Substitutions in an antibody Fv against glmS

The target was glutamine--fructose-6-phosphate aminotransferase [isomerizing] (glmS) from Sulfurisphaera tokodaii.

Target sequence: VIEEIKNAERVIVIGAGTSYHAGLYFSIELNRLGINSLPVIASEYYNVRSKKGDLVFAISQSGETIDVLQGIRMMRNSGAKIISLTNVIESAIARESDYKIYMRAGPEIGVAATKTFTTQLASILFILSVLKKENLKKMEK

Starting Fv, numbered sequentially along each chain: VH: EVQLVQSGAEVKKPGATVKISCKVSGGTFSSYAIHWVQQAPGKGLEWMGRINPSGGSTYYNQKFKDKATITADKSTDTAYMELSSLRSEDTAVYFCARGTYSGWSAPDYFDYWGQGTLVTVSS VL: DIQMTQSPSSVSASVGDRVTITCKASQGIDSYVAWYQQKPGKAPKLLIYAADSLQSGVPSRFSGSGSGTDFTLTISSLQPEDFATYYCQQYDSWTFGGGTKVEIK

The two are predicted to dock like this:
């Protein structure tokens, strides 16, 4: 997954509702690291023309968010690769993605909606920390 | 498994109208655009138009916009194409085909096809 | 209106032969190309999408390549079931090539 992000010509981050906001944060931080990124509100997926070389990072806790699913279907038509960040192993979005990241394996006891956003952010922060560490190695030369 | 089953062959006189059905099973009907393709005898394939079943919006090849009317019925998971004012040159096999998403814009290719419906227009 | 010029119009080949079919678009279409196989009396069957992506269930002897305007379908070792007509399609606005009939030599 990290190598796919580093090698992508552009990272498109698609999500709905709170997942969009998690994706927006991710996209902003990717751009700060020099990785070209575009955040997309899932219901507006049709405004984006994808290309071969794009990596689509799809955020959906359930893996069944309709607008996200429609978006990745359209974007795959260009040959773009799909990474899903979900909590459901055999969800539609996971099944239709090339790479799958499952949110923190510890299923949460408590309020599901609030925990879902925190888990999305934790996964995103981990990915960013690995990318930042590799960036620091380059600078130490 | 996804299947598209079309209505049977039709023989019509010039000036008549025909309505071809395309019933979709094995998937979520409203999630996928339905396209129609003409193949004249001994000829290649020609795209005619499509419908987004969710909202009923259509988009036609300019060549067919005054010939074909595409509709969909979500309650029966069935798309229809009506051909009006039939002429002998409308004799062809007509296919329905399923797109990969329900969006109103390209790009989209066709992963499942109906078996085709032969329409013969003769006096 | 994007035209797809497909060549050759027919190929006479033997089992085991390598067959190459080309399509040229009248303008750039990125990788929005599909390839279909059609046997007589049957509906077309999707082989390749996005210029070079193999559809699930399609044998690996089929491959696609190209981007922009020039696209190729290759059958690496022709089998008896591959004798059919092949069509390219651009799916930015949905135009088919004229077809290539692959026949027994």

All structures and binding effects described here were predicted, and none were measured.

1. The first step put threonine in place of heavy Ala33 and tyrosine in place of light Trp94. The result was a slightly poorer predicted binder, so the starting design remained the running best. Neither position held a steady contact with the target before or after. Heavy Asp108 gained a hydrogen bond to target Asn77, which did not explain the decline.

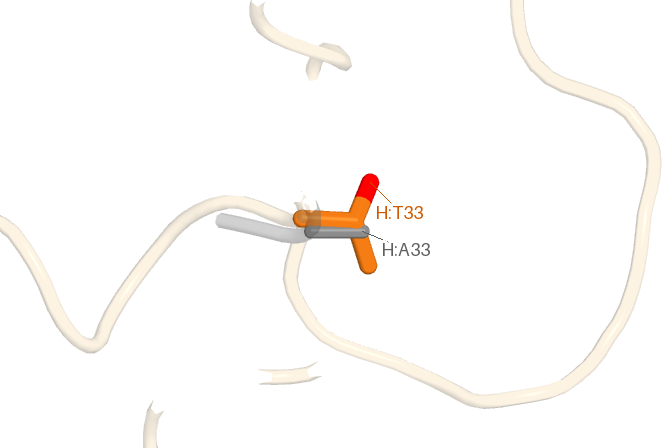
Threonine in place of heavy Ala33, with the old side chain gray and the new one orange, and no target residue (otherwise blue) near enough to draw. These views use one predicted model apiece and draw its polar contacts as dashes; the description keeps to bonds found in a majority of the models.

2. Threonines in place of heavy Ser102 and Ser105, with tyrosine in place of light Trp94, left predicted binding about the same and were set aside. Heavy Thr102 kept the backbone hydrogen bond to target Gln70 and added a second bond to it, while heavy position 105 lost a faint touch on target Tyr46. The extra bond brought no evident net benefit.

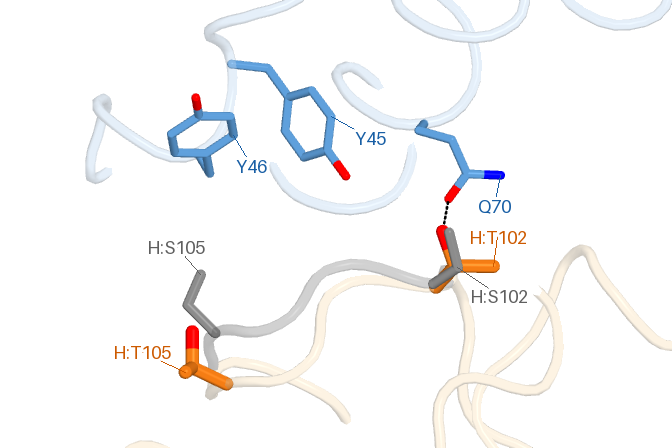
Threonines in place of heavy Ser102 and Ser105, beside target Tyr45, Tyr46 and Gln70.

3. Next came asparagine in place of heavy Ser31, threonine in place of heavy Ser105, and tyrosines in place of heavy Trp104 and light Trp94. This was a better predicted binder and became the running best. Heavy Asn31 kept the backbone bond to target Gln70, and heavy Tyr104 lay against target Tyr46 as tryptophan had. Elsewhere in CDR-H3, heavy Gly103 gained a backbone bond to target Tyr45 and heavy Pro107 met target Met74, while heavy Tyr101 left target Arg73 and heavy Ser102 lost its backbone bond to target Gln70. The smaller ring may have let the loop settle differently, but no substitution was isolated.

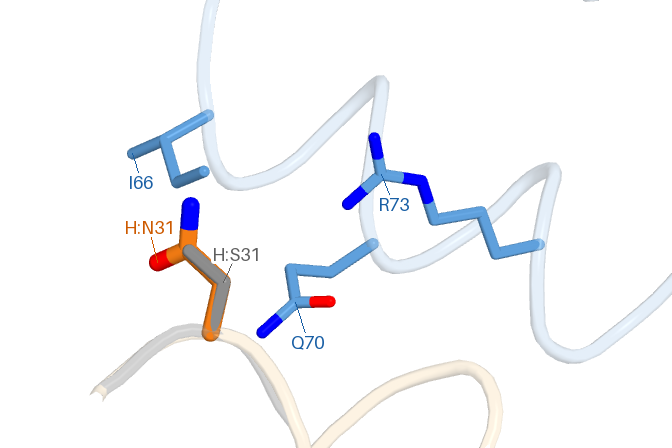
Asparagine in place of heavy Ser31, near target Ile66, Gln70 and Arg73.

4. Tyrosine in place of heavy Gly103 and glutamine in place of heavy Tyr109 gave a far poorer predicted binder, which was dropped. The glycine backbone had bonded to target Tyr45, and the original tyrosine had rested on target Asn77. The new complex could not be placed reliably. The loop may have needed glycine's small size and flexibility, the ring against the asparagine, or both.

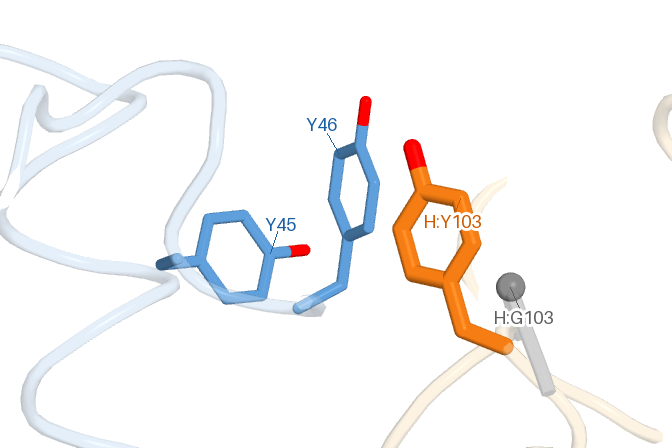
Tyrosine in place of heavy Gly103, with the old binder laid onto the new pose, near target Tyr45 and Tyr46.

5. With threonine in place of heavy Gly103, aspartate in place of light Ile29 and tryptophan in place of light Asp30, the Fv was a far poorer predicted binder, and the running best stood. Light Asp30 had formed a salt bridge with target Arg49, which light Ile29 only grazed. No trustworthy pose emerged afterward. Losing that charge pair was one plausible cause, and replacing the glycine was another.

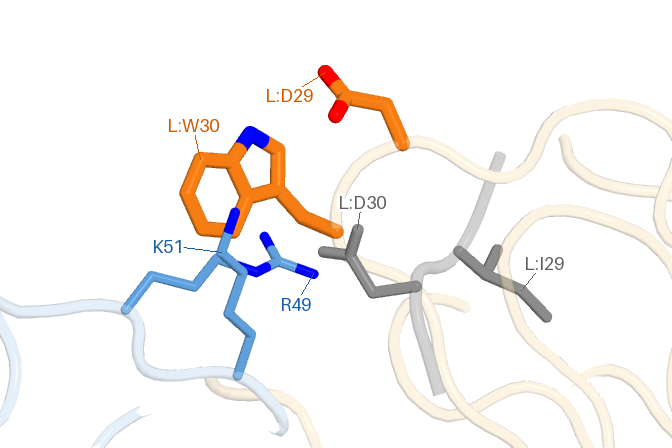
Tryptophan in place of light Asp30 and aspartate in place of light Ile29, near target Arg49 and Lys51.

6. Serine in place of heavy Asn31 and glycine in place of light Ala50 produced a comparable predicted binder that was not kept. Both positions retained their hydrogen bonds, to target Gln70 and Lys52 respectively. Those bonds came from the binder's backbone, which probably explained the tolerance for smaller residues.

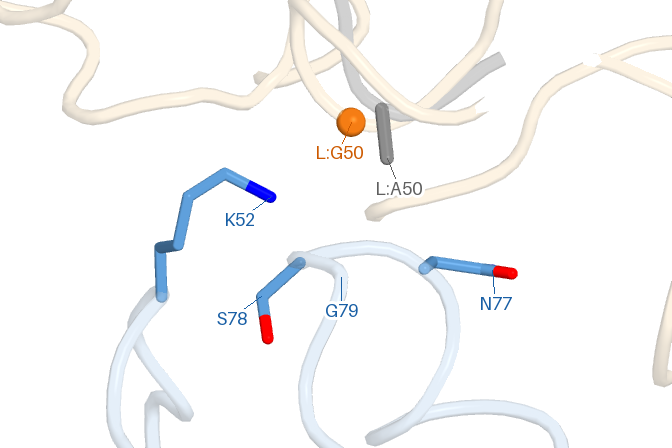
Glycine in place of light Ala50, beside target Lys52, Asn77, Ser78 and Gly79.

7. This step combined serines in place of heavy Asn31 and Tyr59 with aspartate in place of light Ser93. A better predicted binder resulted, and all three were carried forward. Heavy position 31 kept its backbone bond to target Gln70, and the other two had no steady contact in either form. Heavy Ser102 and Gly103 gained backbone bonds to target Gln70, and light Ala50 settled against target Ser78. The benefit may therefore have been indirect, and no single substitution could be credited.

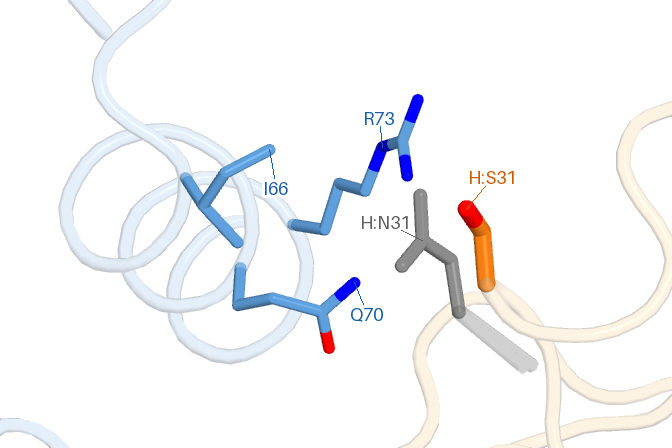
Serine in place of heavy Asn31, near target Ile66, Gln70 and Arg73.

8. Glutamate went in place of heavy Thr28, aspartate in place of light Gly28 and leucine in place of light Val33. Predicted binding hardly moved, and the running best stayed. None of these positions had engaged the target, and now only heavy Glu28 brushed target Arg73. Heavy Tyr32 lost its hydrogen bond to that arginine, and heavy Tyr101 came away from target Tyr45, without evident net cost.

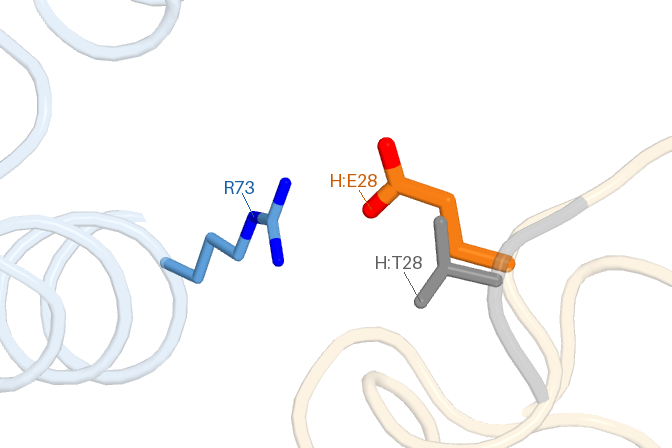
Glutamate in place of heavy Thr28, near target Arg73.

9. Serine in place of heavy Ala106, aspartate in place of light Ser53 and glutamate in place of light Gln55 made neither a better nor a poorer predicted binder, and were not retained. In CDR-L2, light Asp53 turned a glancing contact with target Lys52 into a salt bridge, while the other two positions stayed unengaged. Heavy Ser102 lost a hydrogen bond to target Gln70 and light Tyr32 lost its packing against target Asn77, possibly offsetting the bridge.

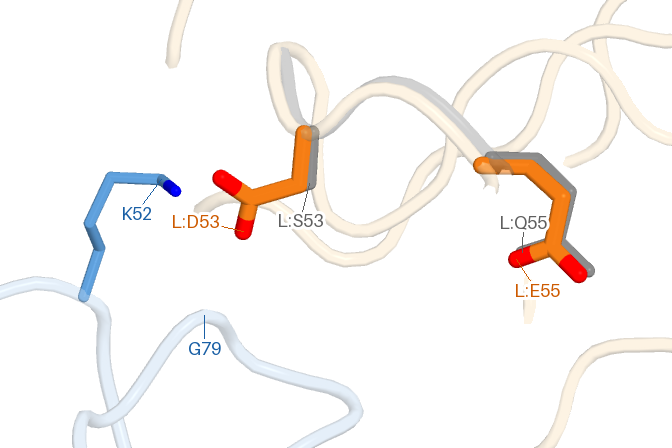
Aspartate in place of light Ser53 and glutamate in place of light Gln55, near target Lys52 and Gly79.

10. Aspartates in place of heavy Asn52 and light Ser53 yielded a roughly equivalent predicted binder, leaving the running best unchanged. The salt bridge from light Asp53 to target Lys52 formed again, heavy position 52 still had no steady partner, and heavy Gly103 lost its backbone bond to target Gln70. Light Asp52 had paired with that lysine in the starting design, so a second acid may have had little to add.

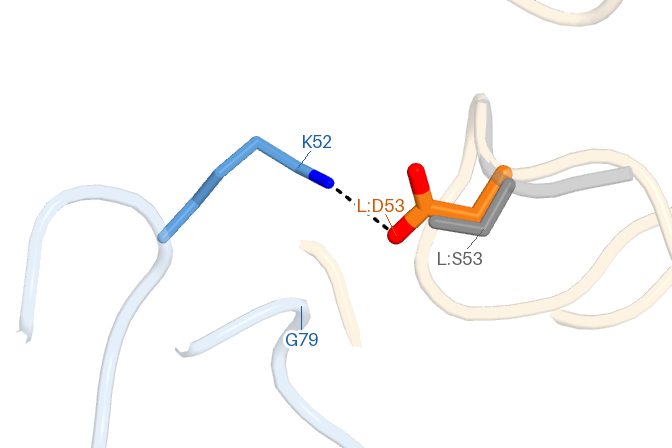
Aspartate in place of light Ser53, beside target Lys52 and Gly79.

11. Glutamate in place of heavy Thr28, aspartates in place of light Gly28 and Ser53, and leucine in place of light Val33 were then tried together. This Fv was a slightly better predicted binder and took over as the running best. Of the four, only light Asp53 held a steady contact, its bridge to target Lys52. Unlike in steps 8 through 10, no contact was lost elsewhere, which may have allowed a small gain from the combination.

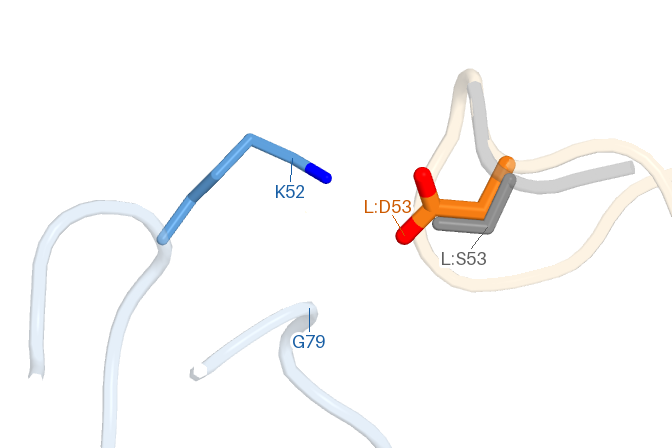
Aspartate in place of light Ser53, with target Lys52 and Gly79.

12. Threonine in place of light Tyr32 and histidine in place of light Tyr91 made a far poorer predicted binder, and both were discarded. Light Tyr32 had spanned target Arg49, Asn77 and Ser78 and bonded to the backbone of target Ser50, whereas the short threonine reached only target Ser78. Light Tyr91 had pressed against target Asn77 and bonded to its backbone, and histidine did neither. Heavy Thr105 gained contacts with target Tyr46 and Arg49 as other CDR-H3 contacts fell away. At least one of these tyrosines seemed important, probably for combining a broad ring with a hydroxyl group.

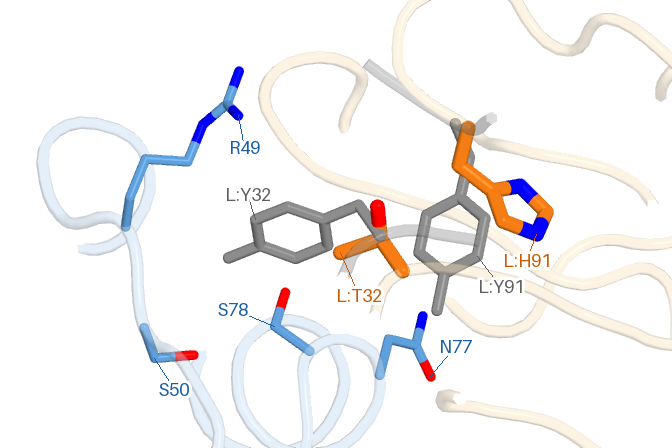
Threonine in place of light Tyr32 and histidine in place of light Tyr91, near target Arg49, Ser50, Asn77 and Ser78.

13. With glutamine in place of heavy Thr100 and threonine in place of heavy Pro107, the design was a poorer predicted binder and was rejected. Heavy position 100 traded a hydrogen bond to target Asn77 for simple packing. Heavy Thr107 kept the backbone bond to that asparagine but lost proline's contact with target Met74. Heavy Asp108 gained a bond to target Asn77, while heavy Ser102 and Gly103 lost bonds to target Gln70, perhaps because the loop had shifted without its rigid proline.

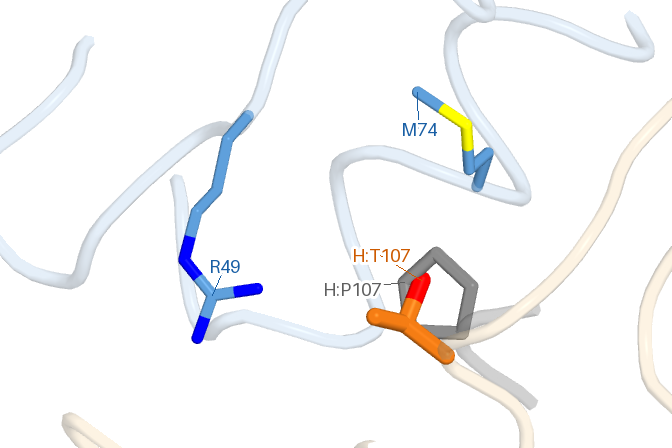
Threonine in place of heavy Pro107, near target Arg49 and Met74.

14. Threonine in place of heavy Glu28, serine in place of heavy Ala106 and glutamine in place of light Lys24 left predicted binding essentially level and were not adopted. None of the old residues had a steady target contact, and afterward heavy Ser106 merely skimmed target Met74. These positions appeared to lie outside the working interface.

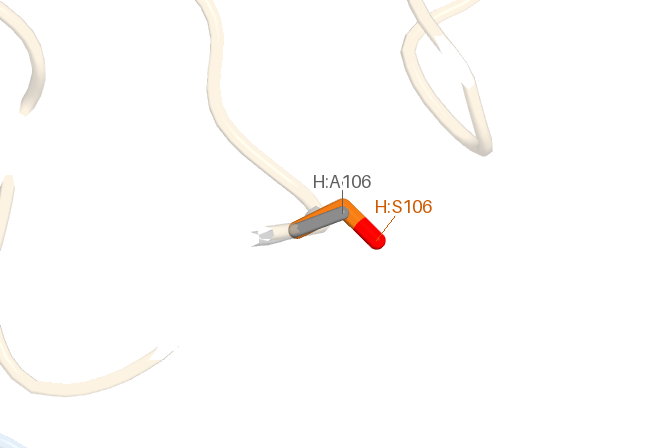
Serine in place of heavy Ala106, with no target residue near enough to draw.

The overall best was the design from step 11, a far better predicted binder than the start, with a confidently modelled interface. It carried heavy Glu28, Ser59, Tyr104 and Thr105, and light Asp28, Leu33, Asp53, Asp93 and Tyr94.

Final Fv: VH: EVQLVQSGAEVKKPGATVKISCKVSGGEFSSYAIHWVQQAPGKGLEWMGRINPSGGSTSYNQKFKDKATITADKSTDTAYMELSSLRSEDTAVYFCARGTYSGYTAPDYFDYWGQGTLVTVSS VL: DIQMTQSPSSVSASVGDRVTITCKASQDIDSYLAWYQQKPGKAPKLLIYAADDLQSGVPSRFSGSGSGTDFTLTISSLQPEDFATYYCQQYDDYTFGGGTKVEIK

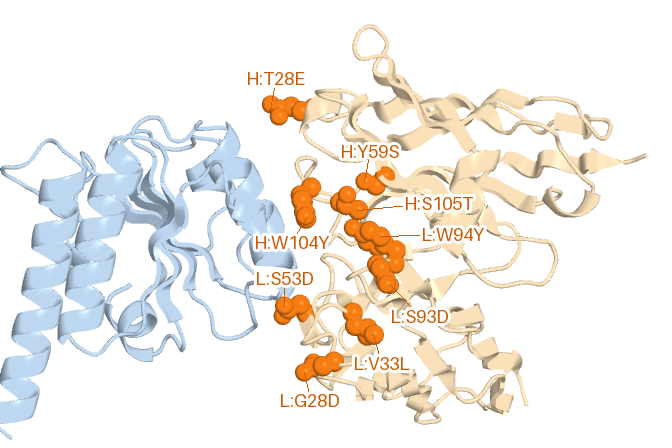
The whole final complex, with the target pale blue, the binder pale orange and the side chains that differ from the start as orange spheres.

Against this target's helices, the predictions favored a CDR-H3 that combined rings with small hydrogen-bonding residues. Heavy Tyr101 covered target Tyr45, Arg73 and Met74, heavy Tyr104 met target Tyr46, and heavy Thr100, Pro107 and Tyr109 gathered around target Asn77. The backbones of heavy Ser31, Ser102 and Gly103 held target Gln70, and heavy Tyr32 engaged target Arg73.

On the light chain, the predictions favored tyrosines at positions 32 and 91 around target Asn77, and acids facing the basic loop: light Asp30 and Asp92 for target Arg49, and light Asp52 and, less decisively, Asp53 for target Lys52. They disfavored combinations that enlarged heavy Gly103 while removing heavy Tyr109 or light Asp30, replaced both light tyrosines, or replaced heavy Thr100 and Pro107 together. Preserving this core counted for more in predicted binding than adding another hydrogen bond or salt bridge.